Our target is a C1q domain-containing protein from Pinctada imbricata: MDVRKDVGFLCSFTNHKVITANSQIKFDKVLRNDGHGYSAKTGIFTAPVEGLYQFYWSLLAAISKNIDINLIHEGKTITRNWIQHLSNHDSATCSNMVYLRVKKGETLFLQTTQSGGKLHSGAYCTFGGELIRY

We start from this nanobody, numbered sequentially along its chain: QVQLQESGGGSVQAGGSLKLSCAASGRTFSLATMGWFRQAPGQDREFVATIFWFGTANYADSVKGRFTISRDNAKNTGYLQMNSLKPEDTAVYYCAASYEPVGGDAELYDYWGQGTQVTVSS

This is the structural model for those sequences.
Amino acid sequence: MDVRKDVGFLCSFTNHKVITANSQIKFDKVLRNDGHGYSAKTGIFTAPVEGLYQFYWSLLAAISKNIDINLIHEGKTITRNWIQHLSNHDSATCSNMVYLRVKKGETLFLQTTQSGGKLHSGAYCTFGGELIRY
Amino acid sequence: QVQLQESGGGSVQAGGSLKLSCAASGRTFSLATMGWFRQAPGQDREFVATIFWFGTANYADSVKGRFTISRDNAKNTGYLQMNSLKPEDTAVYYCAASYEPVGGDAELYDYWGQGTQVTVSS
């Protein structure tokens, strides 16, 4: 029997989410959590095994001001998304994906530096990741 | 539902050692994050150490290098080895568990033991 375990998660929101600057965005609806690395209580993925991971997200935001969505790995910003406030737009989606080598026990989450942004509920906002190889 | 029971508390002289145990019943511990917290009289509950089911551990700065958290999933039991004890370590020690990979914030833990007294005399 192959004792390898799949590791991966996919999460979203049950309700619209107002996000807070410099705190992890807490995706409370868990669609997949193989390997049990994702916490809905904190919005943080903690890698249960070391390896090369893929992380991806797509977030629909109500545009009432400028909003950034940033992937944070062990306190470092890995990549940034920016949504510019424009008077003729009601909402916009930002999306990105990275491949990243992650050590066992290391953390990843999405964060904004802007307070008061609103993210849409359900499948409009997803955050996921999975182990590609050891 | 998991129930947690601490044991191994007591009195020791400064510089001494104690090993606390946390026995879990009712549900397997093997996918739980386990934590140790402590509370001295008149103070807020303080994070001591946490260990994920996959073995990675984290410690409060005040105990780093002196305390070691461990677990035996086959026995459904967690442990806190406390060495080089100081009078400042005197507190009631609580075992806690969450079935999510959570850190050192007590609010994130759903299940708690009743506590065991540790007293360190100078």

Every structure and binding outcome we discuss is computed rather than measured.

## Variant 1: positions 53 and 108

We first evaluate Trp53Arg/Leu108Phe, which hurts predicted binding badly. In the starting nanobody, Trp53 in CDR2 rests against target His36. Leu108 in CDR3 lies against target Lys41 and Thr42, and its backbone hydrogen-bonds to that lysine. After the mutations, the nanobody cannot be placed reliably on the target.

Losing an aromatic face or crowding the CDR3 contact could each be responsible. The starting sequence remains our template, the best design so far, on which we build.

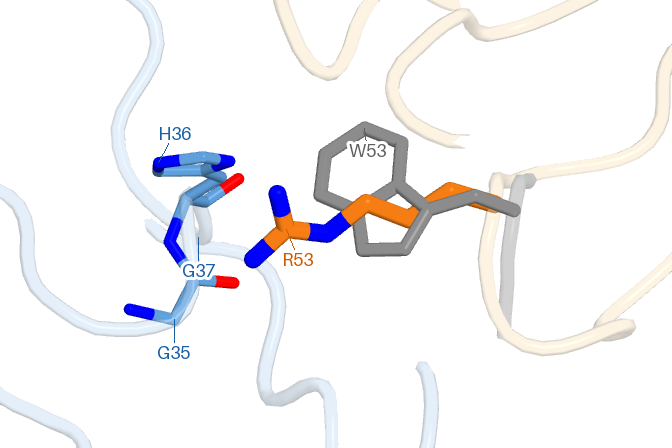
Trp53Arg is shown beside target Gly35, His36 and Gly37, with the old side chain gray, the new one orange and target residues blue. Only one of the repeated predictions is pictured each time, with dashes for its possible hydrogen bonds; some don't hold up in repeat predictions, and the text doesn't count them.

## Variant 2: positions 101 and 108

Predicted affinity after Pro101Gln/Leu108Ile stands far below that of the template. The nanobody's Pro101, in CDR3, normally fits against the target loop from His36 to Ser39, but this variant has no dependable binding mode. Glutamine may loosen a turn that proline holds in shape, although isoleucine's different branching at 108 could also matter. We keep neither mutation.

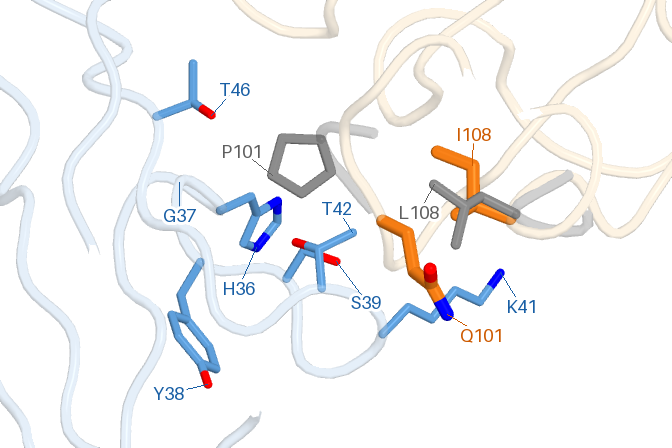
Pro101Gln/Leu108Ile is shown with target His36 through Ser39, Lys41 and Thr42.

## Variant 3: positions 53 and 58

Set against the template, Trp53Tyr/Asn58Lys is predicted to bind better. Tyr53 keeps the contact with target His36, and it also touches target Gly35 and hydrogen-bonds to its backbone. Further along CDR2, Asn58 has no lasting partner, whereas Lys58 just grazes target Gly105 and Thr107.

Tyrosine offers both a ring and a hydroxyl, which plausibly suits the accessible backbone of a glycine, but we cannot separate the two mutations. Both enter the template.

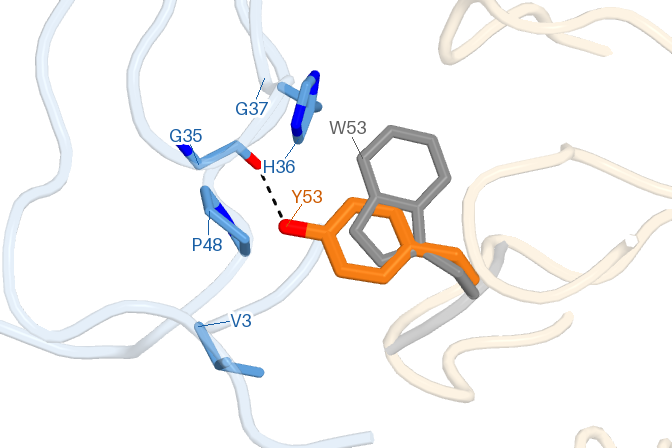
Trp53Tyr is shown near target Gly35, His36 and Pro48.

## Variant 4: position 108

For the Leu108Gln variant, predicted affinity falls relative to the template. Like leucine, glutamine touches target Thr42 and makes a backbone hydrogen bond to target Lys41, so the contacts alone do not explain the drop. Perhaps a polar amide pays a price for shedding water here that a hydrophobic side chain avoids. Leu108 stays.

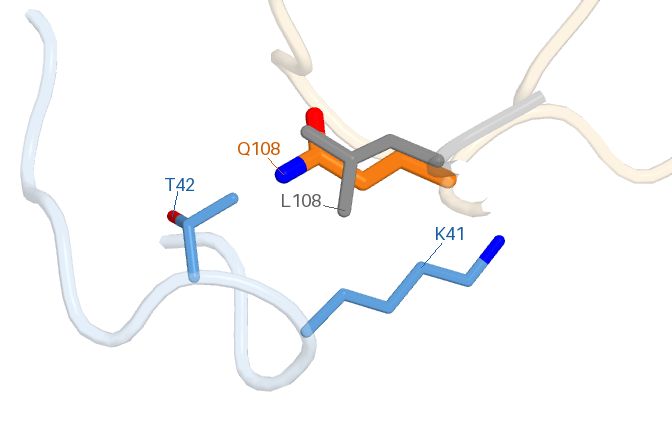
Leu108Gln is shown with target Lys41 and Thr42.

## Variant 5: positions 58 and 100

Lys58Leu/Glu100Leu is expected to strongly disfavor complex formation. In the template, Glu100 in CDR3 nestles against target Ser39 and Lys41, hydrogen-bonding to Ser39 and to the backbone of Ala40 and Lys41. The variant finds no convincing position on the target.

A leucine side chain cannot accept hydrogen bonds. That seems a likelier cause than losing the glancing contact of Lys58, though neither mutation is tested alone. The template is unchanged.

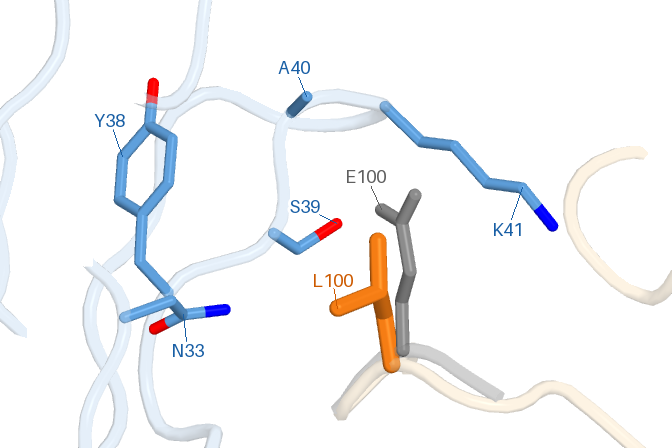
Glu100Leu is shown beside target Ser39, Ala40 and Lys41.

## Variant 6: positions 31 and 54

In the presence of Leu31Asn/Phe54Asn, modelled binding appears greatly diminished. The template's Leu31, in CDR1, leans on target His36. Its Phe54, in CDR2, sits against target Pro48, Lys104 and Gly105, with a backbone hydrogen bond to Lys104.

With both replaced by small polar residues, the arrangement of the complex becomes uncertain, probably because too much nonpolar surface is gone. We discard the pair.

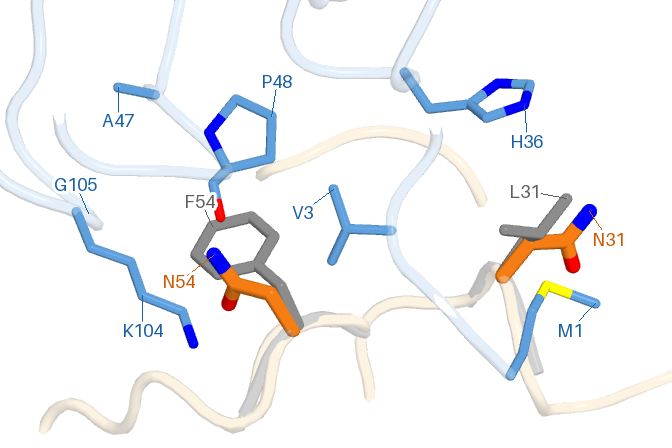
Leu31Asn/Phe54Asn is shown with target His36, Pro48, Lys104 and Gly105.

## Variant 7: positions 31 and 53

Next we evaluate Leu31Asp/Tyr53Trp, which hurts predicted binding severely. Asp31 loses leucine's contact with target His36. The restored Trp53 still touches target Gly35 and His36, but lacks tyrosine's hydrogen bond to the Gly35 backbone. Each position gives something up, so both may contribute. We retain Leu31 and Tyr53.

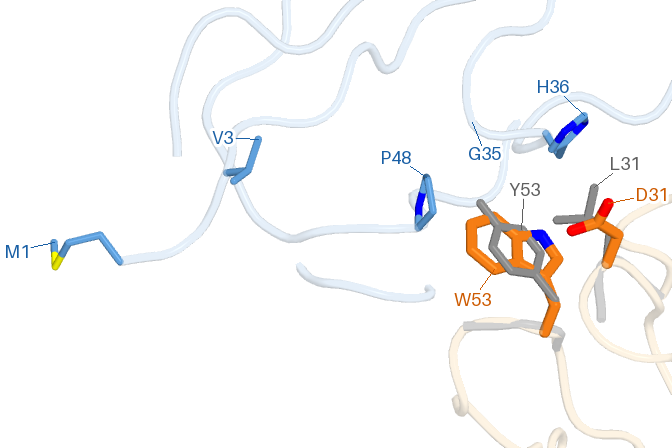
Leu31Asp/Tyr53Trp is shown near target Gly35 and His36.

## Variant 8: positions 98 and 108

Computed affinity after Ser98Gly/Leu108Gly stands far below the template's. Both CDR3 residues normally engage target Lys41: Ser98 hydrogen-bonds to it, as does the backbone of Leu108, which also meets target Thr42. The variant yields no trustworthy complex. Glycines remove both side chains and add flexibility, which may leave CDR3 poorly organized around the lysine. Neither is carried forward.

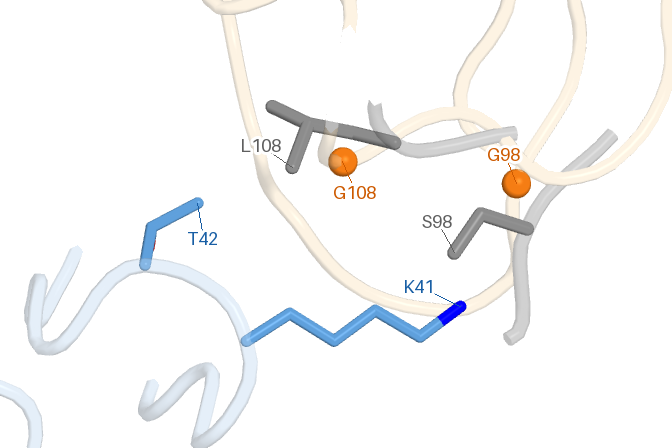
Ser98Gly/Leu108Gly is shown beside target Lys41 and Thr42.

## Variant 9: positions 53 and 100

Compared with the template, Tyr53Ala/Glu100Gln comes out far worse in the prediction, with no reliable placement. Alanine lacks the ring and hydroxyl that tyrosine presents to target Gly35 and His36. Glutamine keeps glutamate's size but loses its charge, which could weaken the hydrogen bonds to target Ser39 through Lys41. We cannot apportion the loss, and we keep the template.

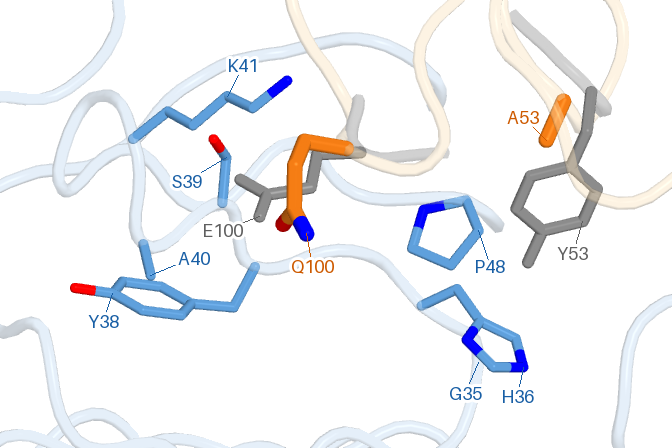
Tyr53Ala/Glu100Gln is shown with target Gly35, His36 and Ser39 through Lys41.

## Variant 10: position 110

For the Asp110Arg variant, predicted affinity falls sharply. The template's Asp110, in CDR3, forms a salt bridge with target Lys41, and with arginine there, no well-defined complex emerges. Here a single mutation accounts for the result. The natural inference is that a bulky positive side chain replaces attraction to the lysine with repulsion. Asp110 stays.

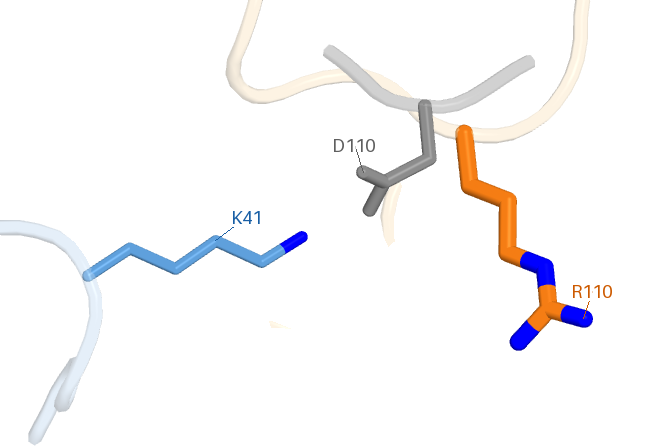
Asp110Arg is shown with target Lys41.

## Variant 11: positions 54 and 101

Phe54Tyr/Pro101Gly is predicted to weigh heavily against complex formation, and the nanobody's position is left unresolved. Tyrosine adds a hydroxyl to the ring that meets target Pro48, Lys104 and Gly105, where it may fit poorly. Glycine removes the rigid proline ring lying along target Gly37, Tyr38 and Ser39. Either could be costly, and we adopt neither.

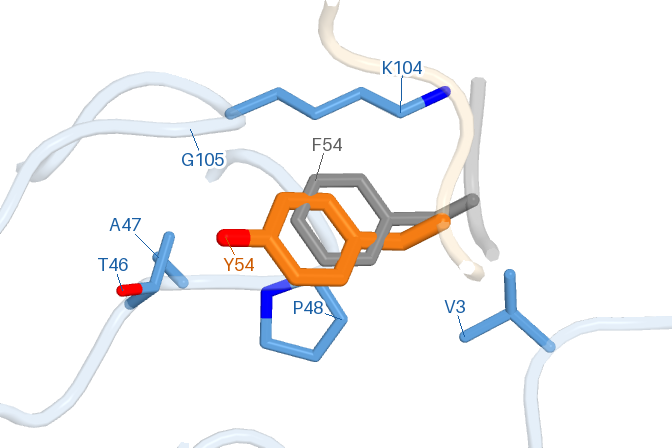
Phe54Tyr is shown near target Pro48, Lys104 and Gly105.

## Variant 12: positions 29 and 101

With Phe29Ser/Pro101Ile, modelled binding appears much weaker, and we get no credible bound arrangement. Phe29 in CDR1 has no persistent target contact, though it may support its own loop. Isoleucine at 101 is nonpolar but cannot reproduce proline's backbone constraint beside target Gly37 through Ser39.

Glutamine, glycine and isoleucine at 101 all accompany large losses, suggesting that proline's shape matters, although each comes with another mutation. The template holds.

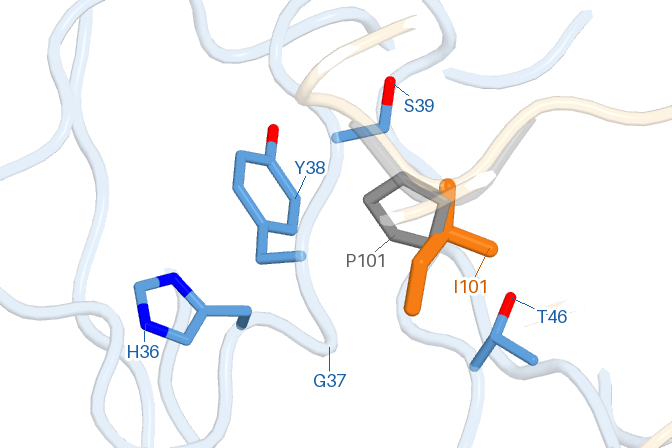
Pro101Ile is shown along target His36 through Ser39.

## Variant 13: positions 54 and 98

We now evaluate Phe54Tyr/Ser98Gln, which greatly harms predicted binding and leaves the binding mode uncertain. Glutamine may be too long to reproduce serine's hydrogen bond to target Lys41. Tyrosine again alters the ring facing target Pro48, Lys104 and Gly105. Its presence in two large losses makes it suspect without proving it responsible. We keep Phe54 and Ser98.

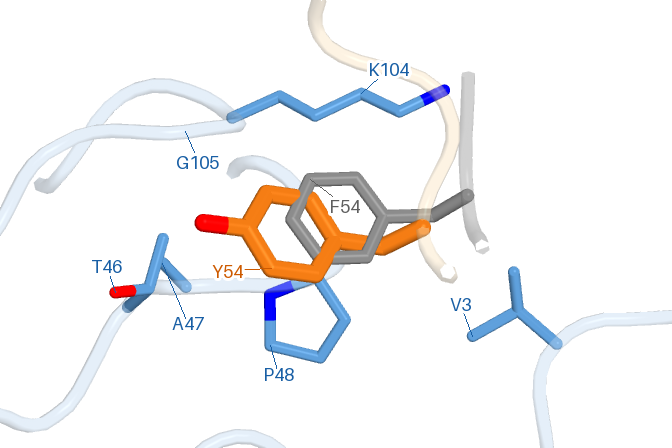
Phe54Tyr is shown with target Thr46 through Pro48, Lys104 and Gly105.

## Variant 14: position 31

Predicted affinity after Leu31Tyr stands above that of the template. Tyrosine touches target His36, just as leucine does. Elsewhere, the nanobody's Tyr53 gains contact with target Pro48, while its Thr56 loses contact with target Gly105.

An aromatic ring may complement histidine better than leucine does, or the benefit may come from a small resettling of the interface. Tyr31 joins the template.

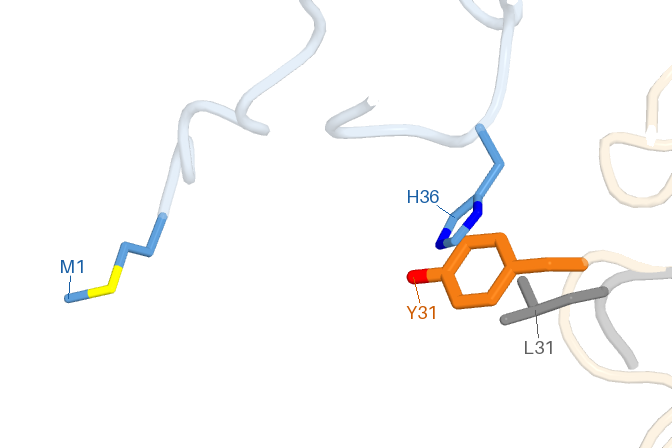
Leu31Tyr is shown beside target Met1 and His36.

## Variant 15: positions 30 and 103

Against the template, Ser30Gly/Gly103Tyr comes out better in predicted binding. Neither position 30 in CDR1 nor 103 in CDR3 holds a steady target contact, before or after. The nanobody's Thr56 regains target Gly105, while its Tyr53 leaves target Pro48 and its Pro101 loses a contact with target His36.

These shifts do not clearly explain the gain, which may reflect an indirect effect on loop shape. We keep both mutations.

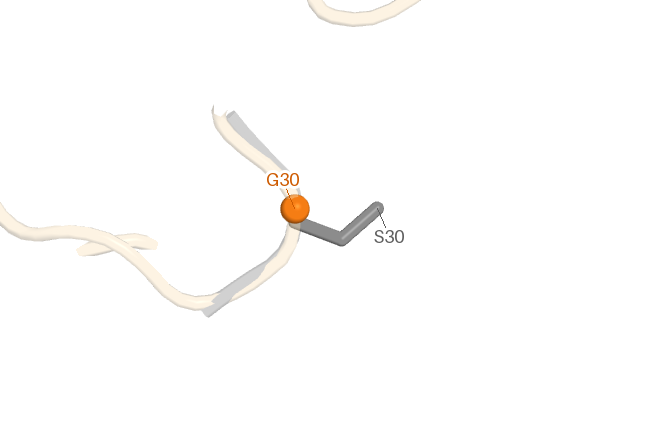
Ser30Gly is shown with no target residue close enough to draw.

## What this target wants

Our best design overall carries Ser30Gly/Leu31Tyr/Trp53Tyr/Asn58Lys/Gly103Tyr. It is predicted to bind far better than the start, with a confidently modelled interface.

Here is its sequence: QVQLQESGGGSVQAGGSLKLSCAASGRTFGYATMGWFRQAPGQDREFVATIFYFGTAKYADSVKGRFTISRDNAKNTGYLQMNSLKPEDTAVYYCAASYEPVYGDAELYDYWGQGTQVTVSS

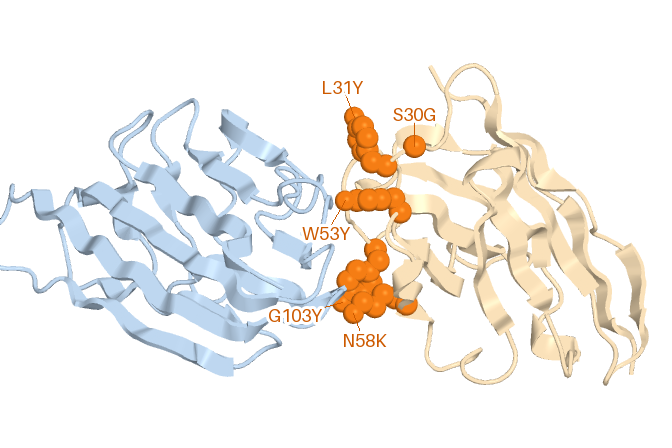
The whole final complex shows the target in pale blue, the nanobody in pale orange and side chains that differ from the start as orange spheres.

The predictions favor a CDR3 organized around target Lys41 and its loop. That means an acidic Asp110 for the salt bridge, Glu100 for hydrogen bonds to target Ser39 and the adjoining backbone, and a small polar Ser98. A rigid Pro101 lies along target Gly37 through Ser39, and a hydrophobic Leu108 meets target Thr42.

In CDR1 and CDR2, they favor aromatic side chains: Tyr31 against target His36, Phe52 against target Thr46, Tyr53 hydrogen-bonded to target Gly35, and Phe54 against target Pro48, Lys104 and Gly105.

Single mutations support the preferences at nanobody positions 31, 108 and 110, while the rest depend on paired mutations or, for Phe52, on contacts alone. The predictions argue most directly against a positive charge at 110 and a polar amide at 108. More tentatively, they discourage replacing Pro101 or Ser98, neutralizing Glu100, removing the ring at 53, or making position 54 more polar.